Engineer: What is the target?

Analyst: A class I SAM-dependent methyltransferase from a candidate division KSB1 bacterium, possibly just one domain of it. Structures and binding effects here all come from computation, not experiment.

Engineer: The target sequence is: MVHALREAHRVLKPAGLLIDLRPSAAHRQVGILCAGRCQPLGTVHRNIDDVRAANRAVARIVRAGLFKIEWRVRFDCNRIMDTPAEFQDWWDEFAHKQLDDSILRNIDDALQSNREEKKIFVTTPLVLRSLRKGEEAGLAKIS

The starting binder, a 72-residue minibinder, is: MSDNYKEFILRLEQPDGFLDIPIKISREAIEKGNEIVIILRSPFEGFAKGIERFAERLRAAGIEVRLIREER

Computed backbone of the complex, before any changes:
Amino acid sequence: MVHALREAHRVLKPAGLLIDLRPSAAHRQVGILCAGRCQPLGTVHRNIDDVRAANRAVARIVRAGLFKIEWRVRFDCNRIMDTPAEFQDWWDEFAHKQLDDSILRNIDDALQSNREEKKIFVTTPLVLRSLRKGEEAGLAKIS
Amino acid sequence: MSDNYKEFILRLEQPDGFLDIPIKISREAIEKGNEIVIILRSPFEGFAKGIERFAERLRAAGIEVRLIREER
Repeated sequence: MVHALREAHRVLKPAGLLIDLRPSAAHRQVGILCAGRCQPLGTVHRNIDDVRAANRAVARIVRAGLFKIEWRVRFDCNRIMDTPAEFQDWWDEFAHKQLDDSILRNIDDALQSNREEKKIFVTTPLVLRSLRKGEEAGLAKIS
Repeated sequence: MSDNYKEFILRLEQPDGFLDIPIKISREAIEKGNEIVIILRSPFEGFAKGIERFAERLRAAGIEVRLIREER
């Protein structure tokens, strides 16, 4: 994160704009998508150390006067998976944290109620920030 | 009302449609010909098309855009 922010600051002109898109620290929502309807099943909690580090890096460069946050917006991105095994594989690669057994059980139960094709639906909260590079203020250098 | 901003739509593909995110870019930055840098985290590879189309739209408006990928 710090390297990417420094690179952005180096290449931007004064008053240039940095747009930063990354995960928020909020919990992910899990549900079942069936016939265009999403039924919520609960939330899952990943390790957020990287999100905390990124938030601190942004805070440092703002305090140093290198950037100013002009606005931010939060939104969700969605992921669809077919099977509990696919969901578990995704979680194992991504979260570095054990799943709550109740979520897995709820997924299994929902997928085994027969009938229509059902899919696992995961909503990941994201944040997008707009950061303005400072004008030629020689007082706020990071070396 | 803010006449200080021009609004551009970032459109991201979703499994069940599109997500449209309004992004405000200051008219000052546009008038100065300032470069916009977009930082992408690796987990968002599925957004690459939407981000690239957004960058092309900004470039068509005369804005220089650079994409920086962050791996973590």

Where does it sit?

Analyst: Its third strand pairs with the target strand carrying Leu17 and Ile19. Its side chains reach the target's first helix and a largely hydrophobic patch around Trp71, Phe75 and Leu126.

Engineer: Suppose the first round mutates the binder's tyrosine 5 to arginine and arginine 41 to asparagine. What happens to binding?

Analyst: Probably little change. Position 5 has no steady contact either way. Asn41 gives up a salt bridge to target Asp50 but also removes a positive charge beside target Arg22, so the effects may cancel.

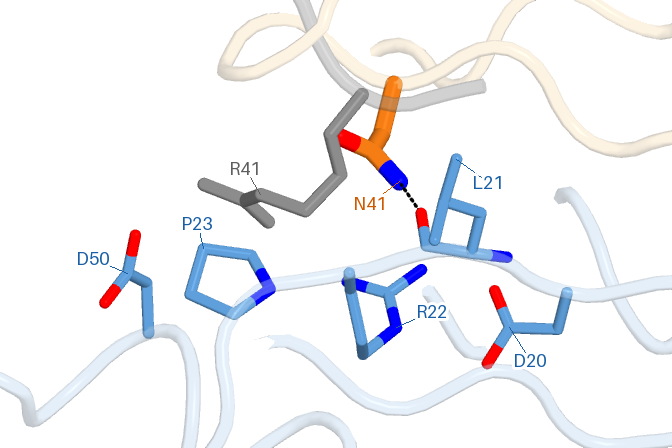
Arginine 41 to asparagine near target Arg22 and Asp50, with the old side chain gray, the new one orange and target residues blue. These views use one predicted model apiece and draw its polar contacts as dashes; some don't hold up in repeat predictions, and the text doesn't count them.

Engineer: Do leucine 10 to valine and valine 37 to phenylalanine raise, lower or preserve binding?

Analyst: They lower predicted binding sharply. Val37 nestles among target Ala8, Leu12 and Leu18. Phenylalanine keeps the backbone pairing but meets Val11 and Leu12 instead, suggesting it is too bulky. Position 10 loses only a faint contact.

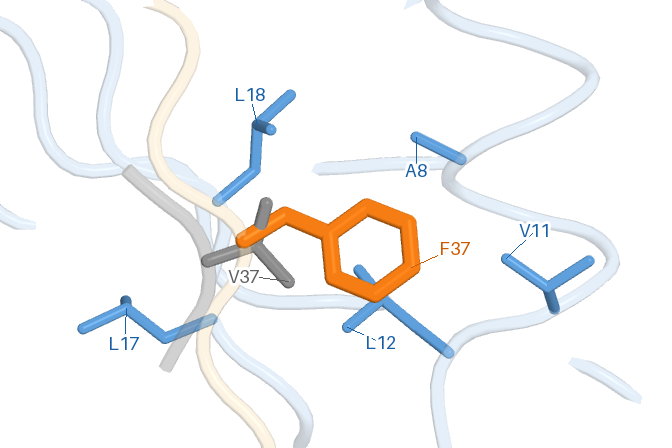
Valine 37 to phenylalanine, with target Ala8, Val11, Leu12 and Leu18.

Engineer: Is the binder worse after lysine 24 to arginine and arginine 41 to isoleucine?

Analyst: No, it is predicted to bind about the same. Position 24 only grazes the target either way. Ile41 rests against target Leu21 and Arg22, and again the salt bridge to Asp50 seems dispensable.

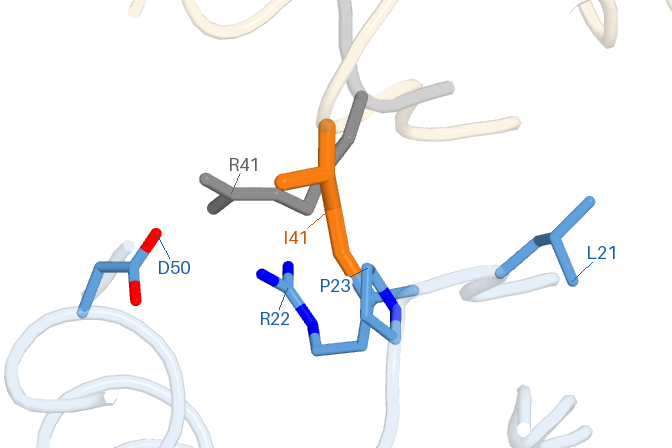
Arginine 41 to isoleucine, with target Leu21, Arg22 and Asp50.

Engineer: What if we introduce isoleucine 23 to aspartate with lysine 24 to arginine?

Analyst: Binding would probably weaken greatly. Ile23 lies against target Trp71 and Leu128, whereas aspartate finds no steady partner and the binder shifts. Arg24 was tolerated last round, so the likely cause is a charge facing a hydrophobic patch.

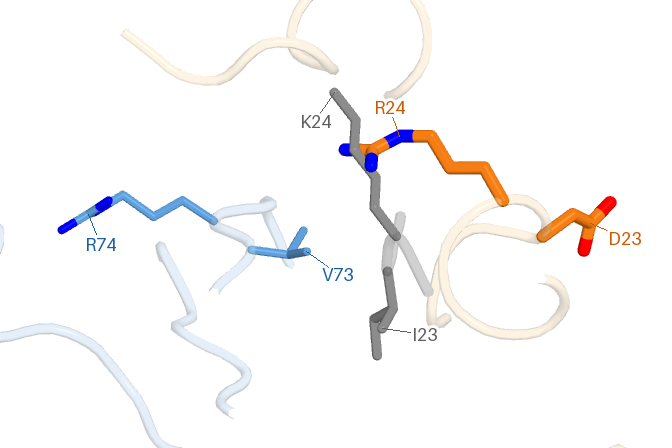
Isoleucine 23 to aspartate and lysine 24 to arginine near target Val73 and Arg74, with the old binder laid onto the new pose.

Engineer: How do lysine 32 to arginine and isoleucine 68 to phenylalanine affect binding?

Analyst: They preserve it in the prediction. Position 32 makes no lasting contact, and Phe68 covers target Glu7 and Ala8 as isoleucine does.

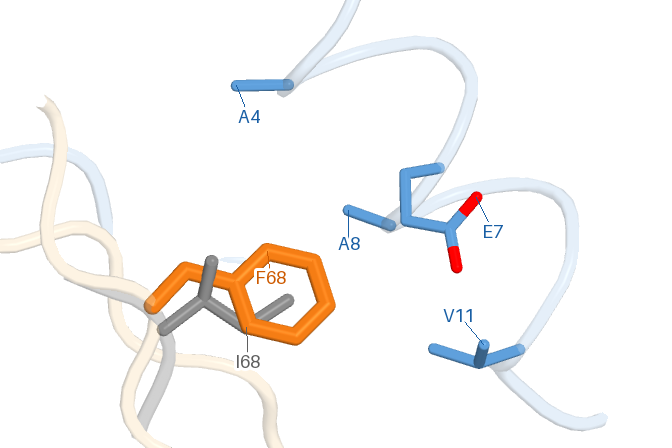
Isoleucine 68 to phenylalanine, with target Glu7 and Ala8.

Engineer: Do glutamine 14 to leucine and isoleucine 23 to lysine make a worse binder?

Analyst: Yes, it is predicted to bind worse. Leu14 touches target Cys77 but cannot make glutamine's hydrogen bonds to Asn78. Lys23 keeps target Trp71 and hydrogen-bonds to Ser130, yet loses Leu128. Either mutation could be responsible.

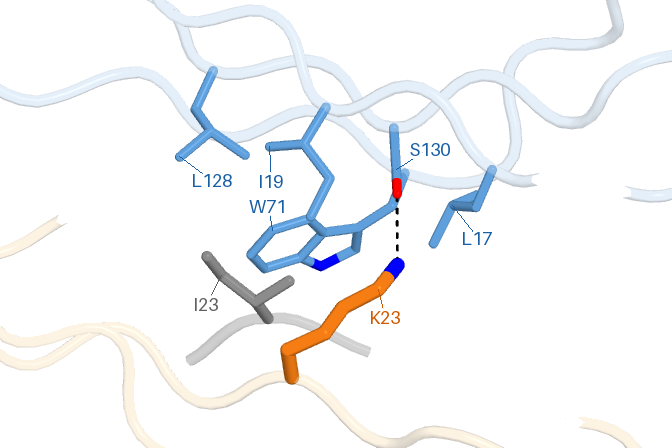
Isoleucine 23 to lysine, with target Trp71, Leu128 and Ser130.

Engineer: Suppose we make phenylalanine 54 to leucine and isoleucine 68 to tyrosine. What follows?

Analyst: Probably little change in binding. Position 54 loses a marginal contact with target Ile19, while Tyr68 trades target Glu7 and Ala8 for Ala4. The starting binder remains the best design so far.

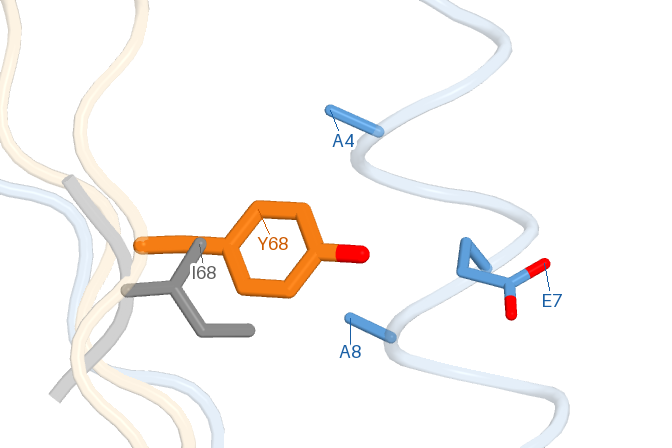
Isoleucine 68 to tyrosine, with target Ala4, Glu7 and Ala8.

Engineer: Does binding rise, fall or hold with proline 15 to aspartate and isoleucine 36 to serine?

Analyst: It is predicted to rise, and both mutations carry forward. Proline simply leans on target Asn78 and Ile80. Asp15 hydrogen-bonds to Ile80's backbone and lies against positively charged Arg79, while binder Asp16 gains a hydrogen bond to Asn78. Ser36 gives up side-chain packing with target Leu17 and Ile19, but hydrogen-bonds to the backbones of Lys13 and Leu17.

The binder's strand appears to slide by one residue, since its Ile38 now occupies Val37's former site. Neither mutation can be credited alone.

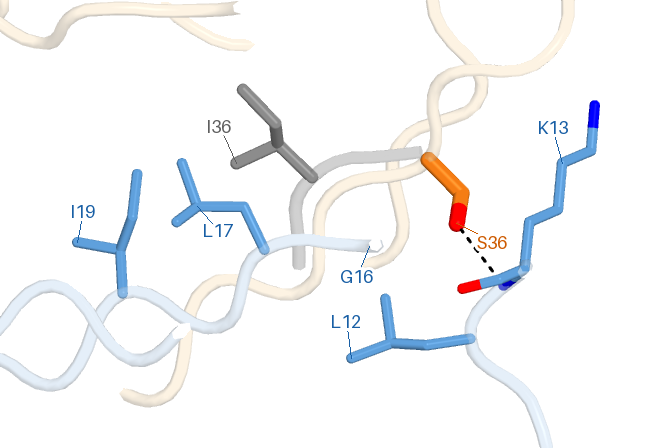
Isoleucine 36 to serine, with target Lys13, Leu17 and Ile19.

Engineer: After glutamate 35 to aspartate and isoleucine 39 to tyrosine, is it worse than the best design so far?

Analyst: Yes, it is expected to bind worse. Glu35 now forms a salt bridge with target Arg132, which aspartate loses, presumably being too short. Tyr39 also only skims target Ile19, where isoleucine sits snugly.

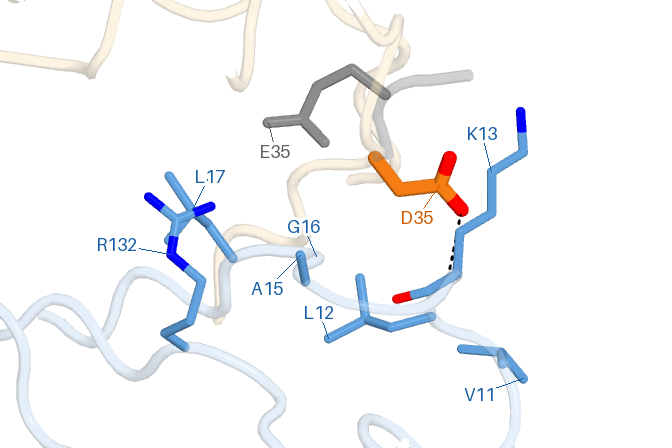
Glutamate 35 to aspartate, with target Lys13, Leu17 and Arg132.

Engineer: What would isoleucine 38 to valine and serine 42 to glycine do?

Analyst: Binding would likely improve, so both are kept. Val38 lets go of target Val11 but retains Ala8, Leu12 and Leu18. Gly42 drops a contact with target Arg22 while keeping its backbone bond to Leu21. Binder Leu40 gains target Ala4, and binder Phe44 gains Leu21 and Arg22, so smaller side chains may let their neighbours settle closer.

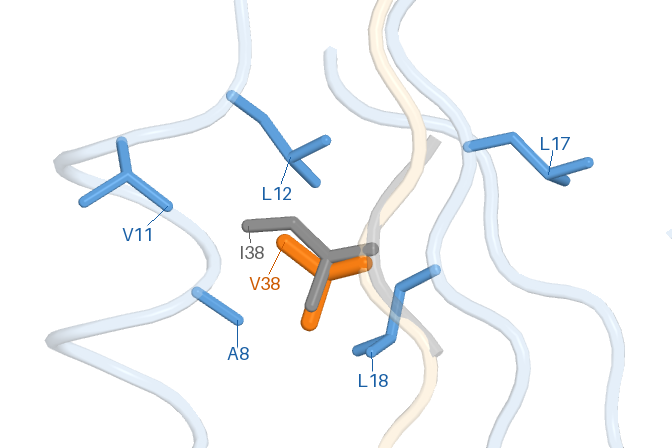
Isoleucine 38 to valine, with target Ala8, Val11, Leu12 and Leu18.

Engineer: Do proline 22 to glycine and asparagine 34 to histidine raise, lower or preserve binding?

Analyst: They are predicted to preserve it. Before and after, position 22 merely brushes target Trp71 and position 34 target Lys13, so little seems at stake.

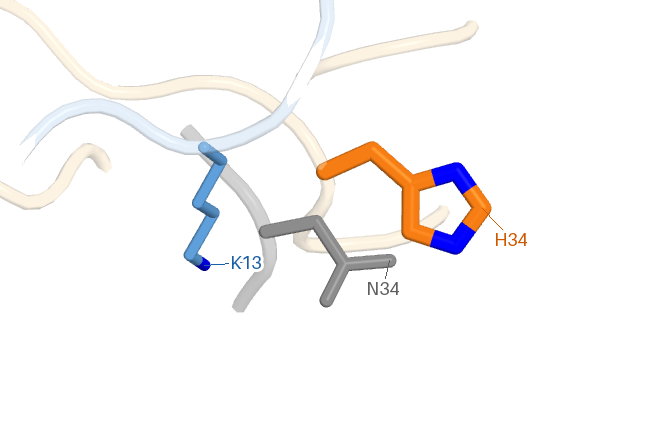
Asparagine 34 to histidine, beside target Lys13.

Engineer: Is the binder worse for leucine 12 to arginine and glutamate 35 to asparagine?

Analyst: Yes, its modelled binding is weaker. Position 12 leaves target Phe75 for Cys77 and brings a positive charge near Arg79. Neutral Asn35 loses the salt bridge to target Arg132. Binder Asp15 also loses its hydrogen bonds, so several losses may contribute.

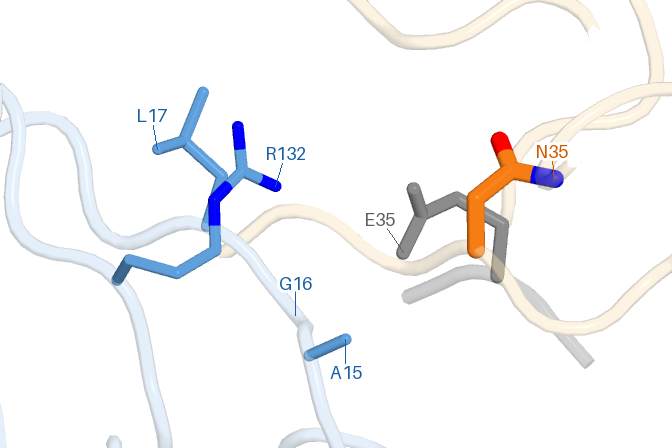
Glutamate 35 to asparagine, with target Leu17 and Arg132.

Engineer: Suppose we introduce leucine 12 to tyrosine and phenylalanine 54 to leucine. What then?

Analyst: Binding would probably weaken. Tyr12 also swaps target Phe75 for Cys77, and binder Asp15 again loosens, suggesting that larger residues here disturb that loop. Leu54 was tolerated earlier, but Phe54 now rests properly against target Ile19, so losing it may matter too.

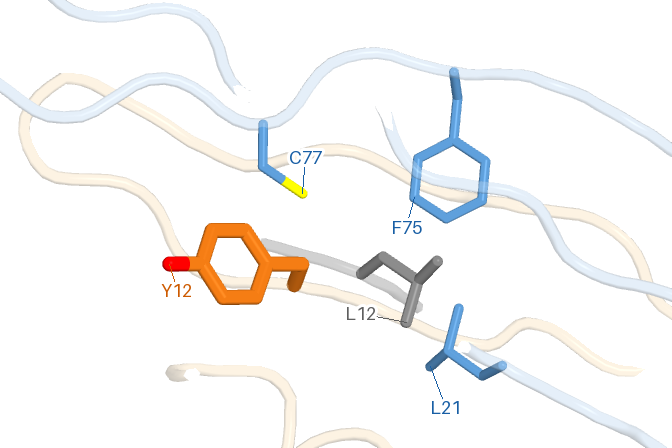
Leucine 12 to tyrosine, with target Phe75 and Cys77.

Engineer: Which way does binding go with valine 38 to leucine and glutamate 64 to glutamine?

Analyst: Down, in the prediction. Leu38 touches the same target residues as valine, so its contacts explain nothing. Gln64 removes a salt bridge to target Lys13, the more visible loss, though leucine's shape could also count.

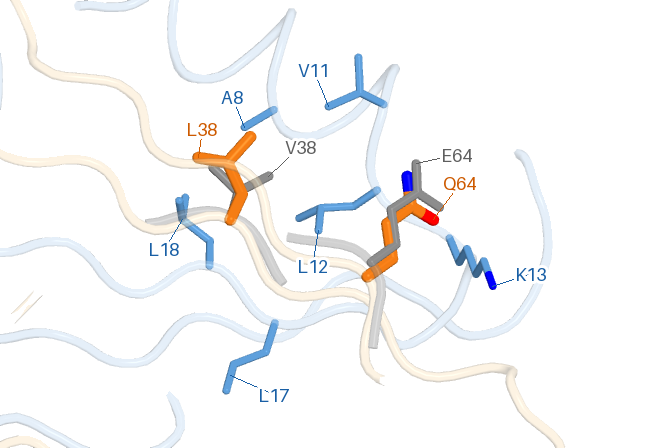
Valine 38 to leucine and glutamate 64 to glutamine, with target Ala8, Leu12, Lys13 and Leu18.

Engineer: Do glutamate 35 to lysine and proline 43 to alanine leave it worse than the best design so far?

Analyst: Yes, weaker binding is expected. Lys35 hydrogen-bonds to the backbone of target Ala15, but replaces the salt bridge with a like charge beside Arg132. Position 43 is peripheral either way. Shortening, neutralising and reversing Glu35 all accompany predicted losses, which points to that bridge, although each comes with a second mutation.

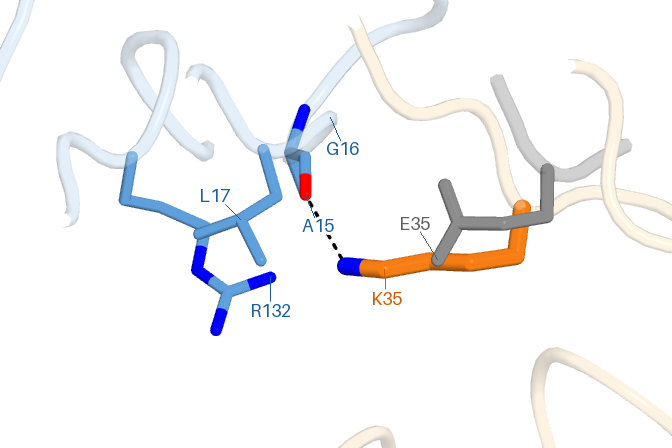
Glutamate 35 to lysine, with target Ala15 and Arg132.

Engineer: What happens with aspartate 15 to valine and aspartate 16 to tyrosine?

Analyst: Binding would probably weaken. Asp15 has a salt bridge to target Arg79 and backbone hydrogen bonds with Asn78 and Ile80, while Asp16 hydrogen-bonds to Asn78. Val15 keeps only a contact with Ile80, and Tyr16 lies against target Leu33 and Ile80. This extra hydrophobic contact apparently cannot replace the polar network.

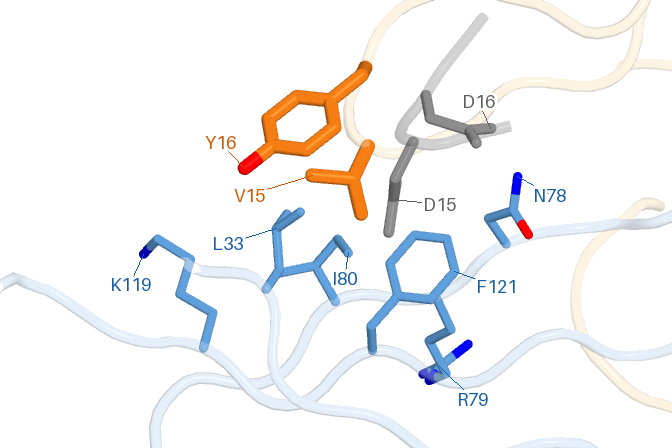
Aspartate 15 to valine and aspartate 16 to tyrosine, with target Leu33, Asn78, Arg79 and Ile80.

Engineer: Which design is best overall?

Analyst: The one combining proline 15 to aspartate, isoleucine 36 to serine, isoleucine 38 to valine and serine 42 to glycine. It is predicted to bind far better than the start, with a confidently modelled interface.

Its sequence is: MSDNYKEFILRLEQDDGFLDIPIKISREAIEKGNESVVILRGPFEGFAKGIERFAERLRAAGIEVRLIREER

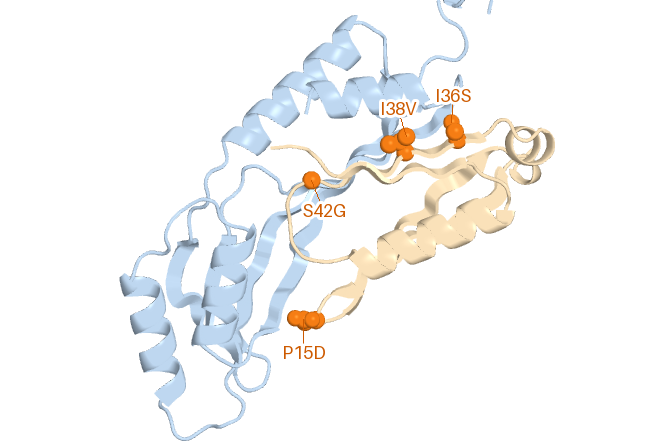
The final complex, with the target pale blue, the binder pale orange and side chains that differ from the start as orange spheres.

Engineer: So what does this target want from a binder?

Analyst: The predictions favor a strand paired with target Leu17, Ile19 and Leu21, carrying serine at binder position 36, a compact valine at 38 facing the target's first helix, and glycine at 42.

They favor hydrophobic side chains around it: binder Leu12 against target Phe75, binder Ile23 and Ile39 against target Ile19, with Ile23 also on Trp71, and binder Phe44 and Phe47, never varied, against target Leu126. Acidic partners suit the target's basic residues: binder Asp15 for Arg79, Glu35 for Arg132 and Glu64 for Lys13. Binder Gln14 and Asp16 supply hydrogen bonds to target Asn78.

They disfavor aromatic bulk in the middle of the pairing strand, larger residues at binder position 12, charge at 23 and removal of those acids, while 22, 34, 41 and 68 look tolerant. Because mutations come in pairs, each single-position preference remains an inference.